# Substitutions in a nanobody designed against canine interleukin-1 alpha

The target is interleukin-1 alpha from the dog, Canis lupus familiaris.

Target sequence: SVAYNFHNNEKYNYIRIIKSQFILNDNLNQSIVRQTGGNYLMTAALQNLDDAVKFDMGAYTSEDSKLPVTLRISKTRLFVSAQNEDEPVLLKEMPETPKTIRDETNLLFFWERHGSKHYFKSVAQPKLFIATQERKLVHMARGQPSITDFRLLETQP

Starting nanobody, numbered sequentially rather than by an antibody scheme: QWQLVESGGGLVQAGGSLRLSCTASGFTIGGYDTGWYRQTAGNEREWVAFIYDNGGTAYADSVKGRFTISRDNAKNTVYLQMNSLKPEDTAVYYCATFRFYDGGTDRYWGQGTPVTVSS

A model of the two together, with the target as the first chain:
């Protein structure tokens, strides 16, 4: 992984899952899906949203009103991990939900909402967001031409 | 206005027990997640235990099996029962509640109650 020097010694403590089994659609109405046999995510136009990846959002403490979260694929140990600009996010397997995060903040995203639009800003590199673009894996980007706003669709268990 | 007040701290010998209380005013504590934290001089606050709005609990590894968090909704109070106390449990203990909303969180702290465990 790449070392990031712009974050301090801030400590993030796990609280709980605050949303379960939700789907993320980008503003082109494509859903996030898992690349077959890989540790990457991509988008697809799905006729049946049951095929979309479902996420669980784990909340962590912060020093302010920001809400750092993990995004885990539901019913797995796979967490979305931020990478450098224009690099695909990785699915990182963890033995359990980390109780405390101090150094490995690649698993943390500040969840931001503006109206119906949701954004996931990297805690490790706060100018970068989880993003989509046609014919690309889900990746980290500052904005256009990549799409950084998502609709969050809750599913019923 | 929302307030949390901790009580029950004091001086106790190692191996002893204390029960801390965190009483809420201005809101109903059972509707939120409540945690206990502790802090020694010169160090950051350390998480100890949570009790969630649904009654589930979680504990830091350093206190599992010795501490028990509970809630009495009729008294609007969260408790921390601390058994088999060790000198390293010496700290100021704080309770906090958390309110989550889309894209953010609010956090409320008490003033703290000091605990000293002598050897």
């Amino acid at each position: 992984s790449v070392a990031y020097n712009f974050h301090n010694n801030e400590k993030y403590n796990y609280i709980r899952i605050i949303k379960s089994q939700f789907i993320l659609n980008d503003n082109l109405n494509q859903s996030i899906v898992r690349q077959t046999g890989g540790n990457y995510l991509m988008t697809a136009a799905l006729q049946n949203l049951d095929d979309a990846v479902k996420f669980d959002m784990g909340a962590y403490t912060s020093e302010d009103s920001k809400l750092p979260v993990t995004l885990r694929i539901s019913k797995t140990r796979l967490f979305v991990s931020a990478q450098n600009e224009d690099e695909p996010v990785l699915l990182k397997e963890m033995p359990e939900t980390p109780k405390t995060i101090r150094d490995e903040t690649n698993l943390l995203f500040f969840w931001e909402r503006h109206g119906s639009k949701h954004y996931f800003k990297s805690v490790a590199q706060p100018k970068l967001f989880i993003a989509t673009q046609e014919r690309k894996l889900v990746h980290m980007a500052r904005g256009q031409p990549s799409i950084t706003d998502f609709r969050l669709l809750e599913t019923q268990p | 206005q929302w307030q949390l007040v901790e009580s029950g701290g004091g001086l106790v010998q190692a191996g002893g027990s204390l029960r801390l209380s965190c009483t809420a005013s201005g809101f109903t504590i059972g509707g939120y997640d409540t945690g206990w934290y502790r802090q020694t001089a010169g160090n950051e606050r350390e998480w100890v235990a949570f009790i969630y709005d649904n009654g589930g609990t979680a504990y830091a590894d350093s206190v599992k099996g010795r501490f028990t968090i509970s809630r009495d909704n009729a008294k609007n109070t969260v408790y921390l029962q601390m058994n088999s106390l060790k000198p390293e449990d010496t700290a100021v203990y704080y309770c906090a509640t958390f309110r989550f909303y889309d894209g953010g969180t609010d956090r409320y702290w008490g003033q703290g109650t000091p605990v000293t465990v002598s050897s």

All structures and outcomes here come from computational predictions, not from measurements.

## 1. Tyr52→Phe/Phe98→Tyr

The predicted effect of Tyr52→Phe/Phe98→Tyr is that binding gets neither stronger nor weaker. Binder Phe52 still rests against target Ile15 and Arg16 but, lacking a hydroxyl, loses the hydrogen bond to the Ile15 backbone. Binder Tyr98 keeps the contacts with target Ile15 and Thr61. Preserved aromatic packing may explain the tie, and the starting design remains the running best.

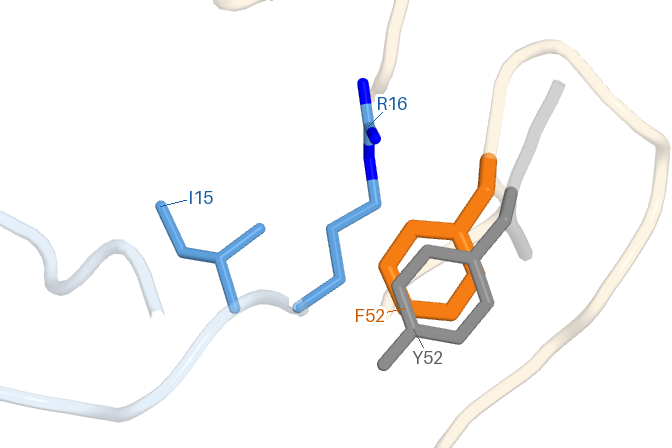
Tyr52→Phe beside target Ile15 and Arg16, with the old side chain gray, the new one orange and target residues blue. Each close-up shows one of several predicted models, with close polar atoms joined by dashes; the text follows the consensus of the predictions, so the two can differ.

## 2. Asp102→Phe

Asp102→Phe versus the running best gives a large predicted advantage to the running best. In the binder's CDR3 loop, Asp102 forms a salt bridge with target Lys19 and lies against Trp111 and Arg113. The mutant cannot be placed reliably on the target, suggesting that a bulky, nonpolar ring suits this basic patch poorly.

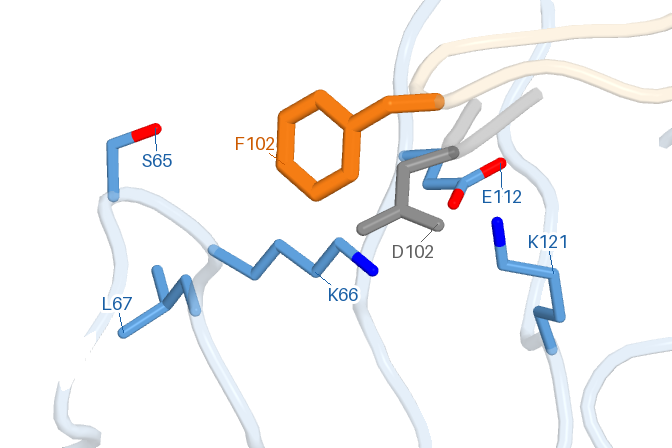
Asp102→Phe, with the old binder laid onto the new pose, and target Ser65, Lys66, Leu67, Glu112 and Lys121.

## 3. Asp33→Ala

Modelled binding strength for the Asp33→Ala mutant seems level with the running best. This CDR1 position gives up its salt bridge with target Arg16, and alanine only grazes target Ile15. The bridge therefore appears dispensable, although the substitution is not carried forward.

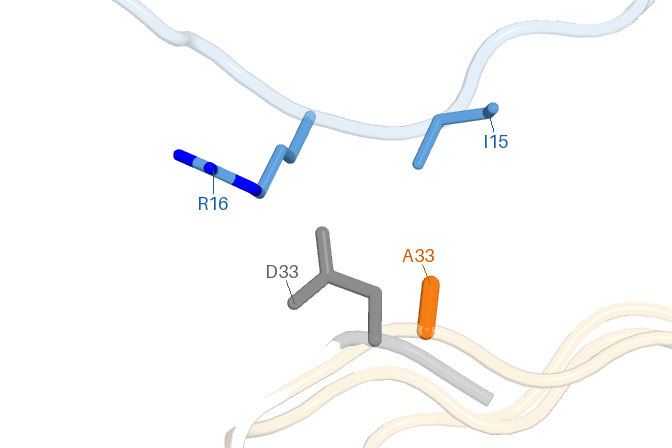
Asp33→Ala with target Ile15 and Arg16.

## 4. Asp102→Phe/Arg107→His

Checked in silico, Asp102→Phe/Arg107→His looks like a major downgrade. Binder Arg107, in CDR3, originally hydrogen-bonds to the backbone of target Ser62 and Glu63, but the mutant has no dependable binding mode to compare. Since Asp102→Phe alone does similar damage, the effect of histidine is unknown.

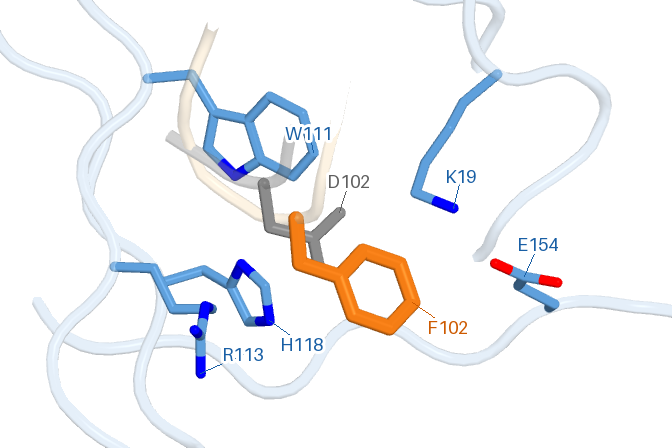
Asp102→Phe with target Lys19, Trp111, Arg113, His118 and Glu154.

## 5. Thr105→Val

If tested, Thr105→Val is predicted to come out ahead of the running best. Binder Thr105, in CDR3, lies against target Ser65 and shares a backbone-to-backbone hydrogen bond with it, whereas valine packs against target Leu67. Replacing a hydroxyl with a methyl plausibly suits that hydrophobic neighbour. This mutant becomes the running best.

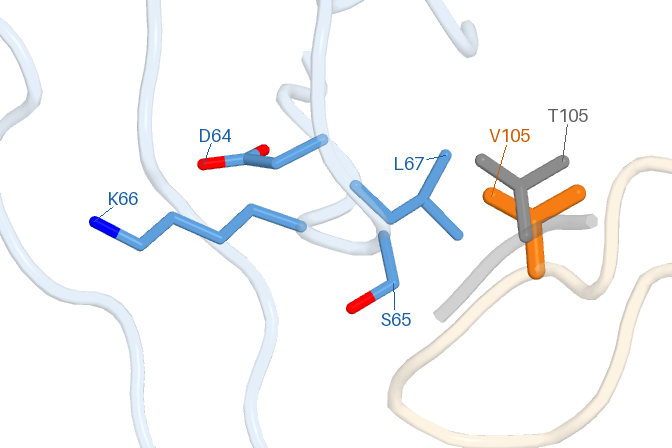
Thr105→Val with target Asp64, Ser65, Lys66 and Leu67.

## 6. Phe50→Met/Gly104→Leu

With Phe50→Met/Gly104→Leu, binding is expected to decrease sharply relative to the running best. Binder Phe50, in CDR2, rests on target Ile15, while Gly104, in CDR3, skims target Ser65, Leu67 and Trp111. No reliable complex emerges for the mutant. Leucine may crowd the loop or restrict its backbone, but the two effects cannot be separated.

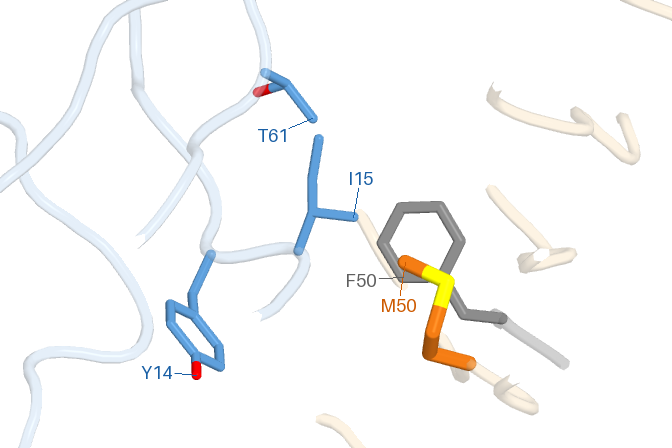
Phe50→Met with target Tyr14, Ile15 and Thr61.

## 7. Ile29→Leu/Arg107→Gln

The predicted effect of Ile29→Leu/Arg107→Gln is that binding gets stronger. Binder position 29, in CDR1, has no persistent target contact before or after. In the running best, Arg107 hydrogen-bonds to the backbone of target Ser62, Glu63 and Asp64, and glutamine keeps only the Ser62 bond. Binder Phe100 meanwhile gains packing against target Arg16, so the shorter, neutral side chain may let CDR3 settle better. Both substitutions are carried forward, though this mutant alone credits neither.

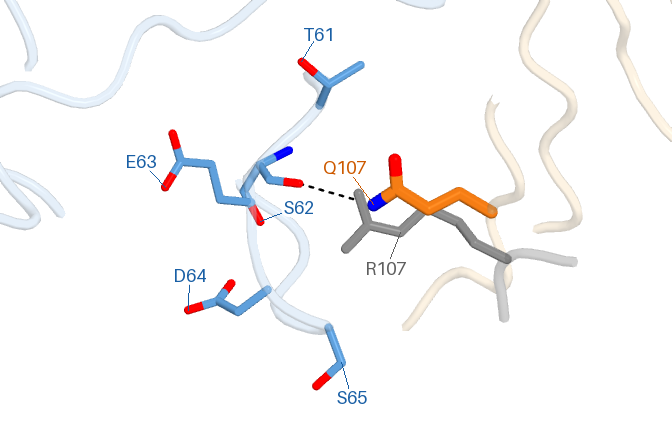
Arg107→Gln with target Thr61 through Ser65.

## 8. Asp102→Leu

Between Asp102→Leu and the running best, the computed advantage goes to the running best. Leucine still touches target Arg113 but loses the salt bridge to Lys19 and the packing against Trp111 and His118. As with phenylalanine, a nonpolar side chain seems a poor match for this patch.

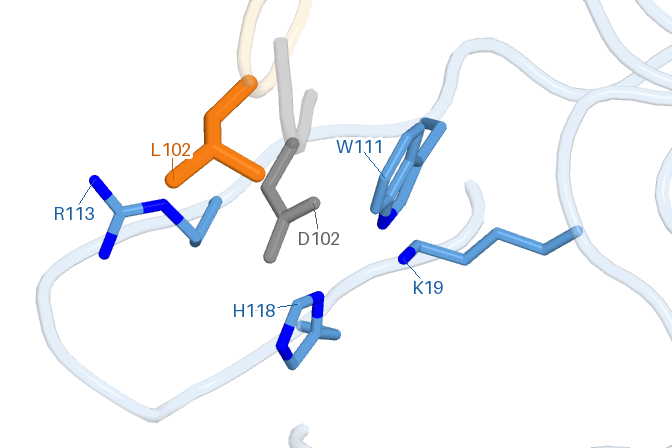
Asp102→Leu with target Lys19, Trp111, Arg113 and His118.

## 9. Phe50→Trp

Predicted binding strength for the Phe50→Trp mutant is lower than for the running best. The larger ring still meets target Ile15, but binder Phe100 loses its contact with target Arg16, and binder Asp102 its contact with target His118. The added bulk may shift the binder enough to loosen CDR3.

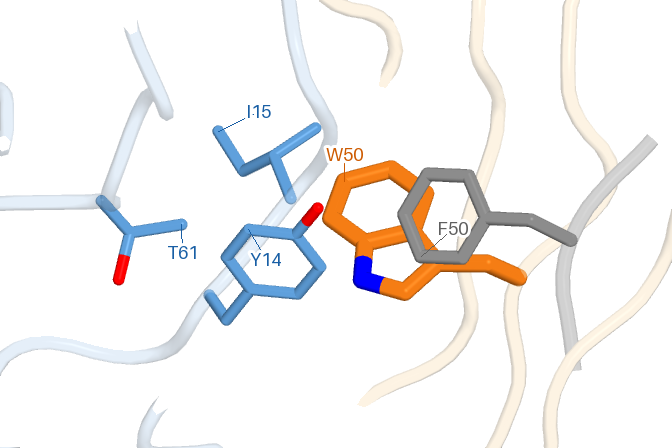
Phe50→Trp with target Tyr14, Ile15 and Thr61.

## 10. Tyr101→Ile

In silico, Tyr101→Ile looks like a probable downgrade. Binder Tyr101, in CDR3, only brushes target Leu67 and Trp111, while Ile101 makes a backbone hydrogen bond to target Arg113. The adjacent binder Asp102, however, loses its contacts with target Lys19, Trp111 and His118. Tyrosine may help position that neighbour, and it stays.

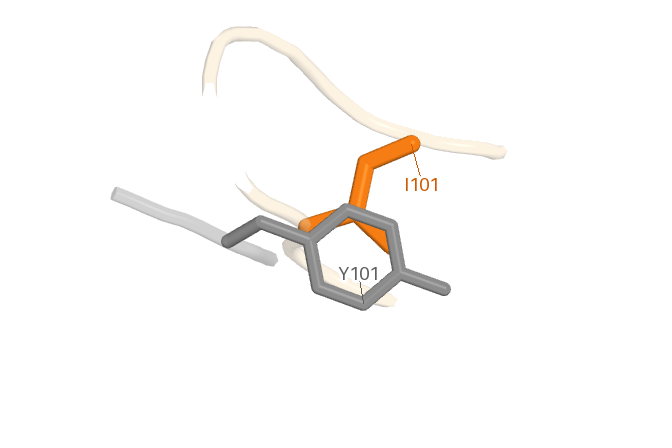
Tyr101→Ile, with no target residue close enough to be drawn.

## 11. Gly31→Leu/Tyr101→Arg

If tested, Gly31→Leu/Tyr101→Arg is expected to finish far behind the running best. Binder position 31, in CDR1, has no lasting target contact either way, and Arg101 touches the target only lightly. Binder Asp102 again loses target Lys19 and His118. A positive charge near this basic patch could be unfavorable, but leucine could also distort CDR1.

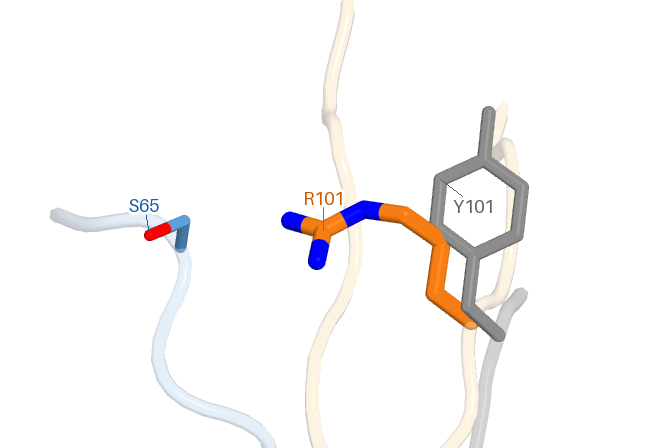
Tyr101→Arg with target Ser65.

## 12. Gln107→Arg

Once Gln107→Arg is introduced, binding is expected to decrease relative to the running best. Arginine keeps the hydrogen bond to the backbone of target Ser62 and also reaches that of Asp64, but binder Phe98 loses its packing against target Ile15 and Thr61. Because binder Leu29 remains, this reversal isolates a benefit of glutamine, perhaps in preserving nearby packing.

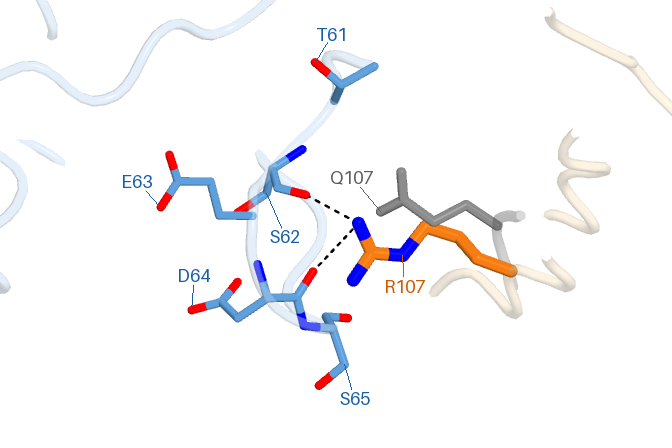
Gln107→Arg with target Thr61 through Ser65.

## 13. Asp33→Trp

The computed effect of Asp33→Trp is that binding gets much weaker. Binder Asp33 lies against target Arg16 and pairs with its charge, whereas the mutant finds no convincing placement. Since alanine is tolerated here, excess bulk is a likelier cause than the missing salt bridge.

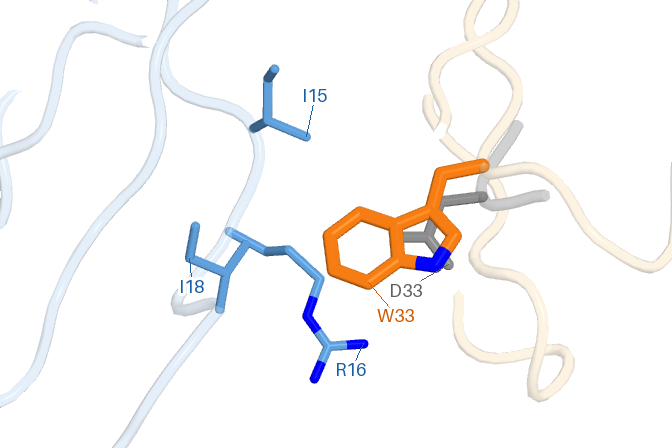
Asp33→Trp with target Ile15, Arg16 and Ile18.

## 14. Gly56→Asn

Gly56→Asn versus the running best gives the predicted advantage to the mutant, which becomes the running best. Neither residue at this CDR2 position makes a sustained target contact. Binder framework residue Trp47 gains a hydrogen bond to the backbone of target Ile15, but that bond also appears in mutant 10, so the contacts do not clearly explain the gain.

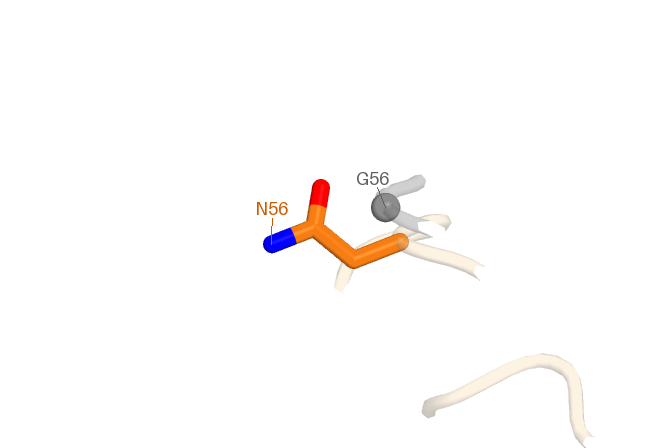
Gly56→Asn, with no target residue near enough to be shown.

## 15. Phe98→Trp

Modelled binding strength for the Phe98→Trp mutant is lower than for the running best. Tryptophan keeps this CDR3 position against target Ile15 and Thr61, but binder Tyr37 and Trp47 lose contacts with target Tyr14, and binder Asp33 no longer packs against target Arg16. The larger ring may nudge the framework out of place.

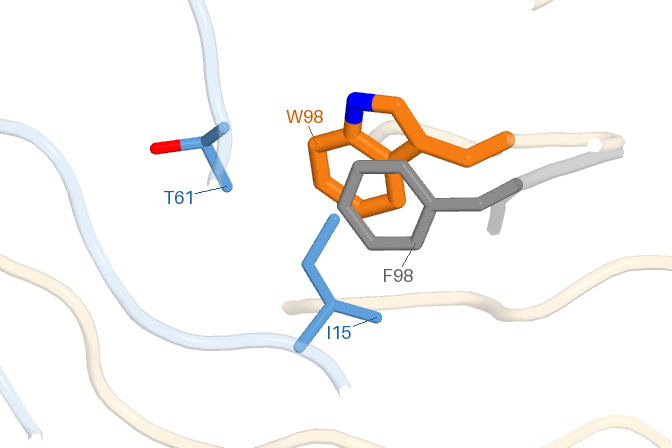
Phe98→Trp with target Ile15 and Thr61.

## 16. Asp102→Asn

Checked computationally, Asp102→Asn looks like a downgrade. In the running best, binder Asp102 sits against target Trp111, Arg113 and His118, now without the Lys19 salt bridge. Asparagine touches and hydrogen-bonds to target Arg113 but loses Trp111 and His118. Its size is nearly the same, which suggests that negative charge matters here even without a direct bridge.

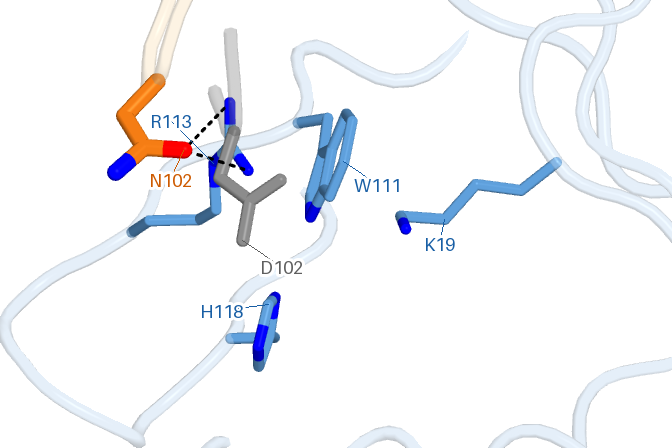
Asp102→Asn with target Lys19, Trp111, Arg113 and His118.

## 17. Phe50→Ile

If tested, Phe50→Ile is predicted to come out level with the running best. Isoleucine scarcely reaches target Ile15, and the binder framework trades contacts with target Tyr14 for others with Tyr4, Lys11 and Thr61. These changes may offset one another, and Phe50 is retained.

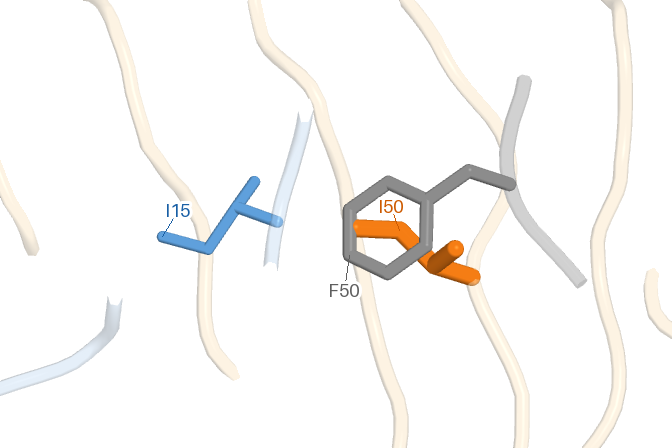
Phe50→Ile with target Ile15.

## The overall best design

The overall best is mutant 14, which carries Ile29→Leu/Gly56→Asn/Thr105→Val/Arg107→Gln. It is predicted to bind far better than the starting design, and its interface is modelled with confidence.

Final sequence: QWQLVESGGGLVQAGGSLRLSCTASGFTLGGYDTGWYRQTAGNEREWVAFIYDNGNTAYADSVKGRFTISRDNAKNTVYLQMNSLKPEDTAVYYCATFRFYDGGVDQYWGQGTPVTVSS

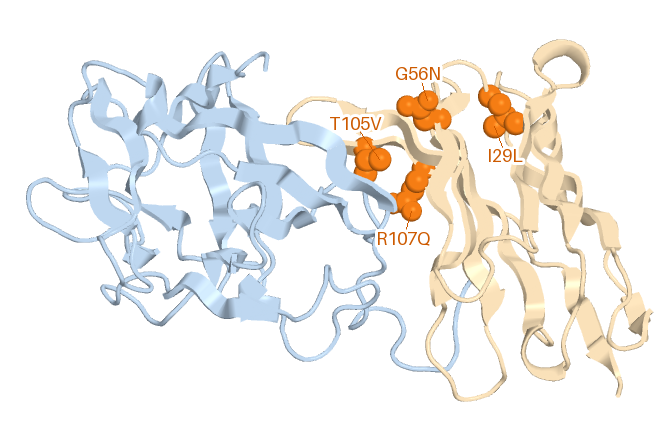
The whole final complex, with the target pale blue, the binder pale orange and side chains that differ from the start as orange spheres.

## What the target wants from a binder

The predictions favor an aromatic core around target Ile15, formed by binder Phe50, Phe98 and Phe100. Phe100, never varied, also reaches target Arg16, Ile18, Ala59 and Leu67, and binder Tyr52 rests on target Arg16. Framework residues Tyr37, Glu44, Arg45 and Trp47 extend the interface to target Tyr14, Lys99, Thr100 and Arg102.

Around that core, the models prefer a small acidic residue at binder position 102, facing target Trp111, Arg113 and His118. They also favor hydrophobic valine at 105 against target Leu67, and glutamine over arginine at 107 along the backbone of target Ser62 and Asp64. Binder Asn56 helps for unclear reasons, Tyr101 is probably worth keeping, and the contribution of Leu29 is unresolved.

The predictions argue against tryptophan at binder positions 33, 50 and 98, although alanine at 33 and isoleucine at 50 are tolerated. Most consistently, they disfavor replacing binder Asp102 with a neutral side chain, whether polar or hydrophobic.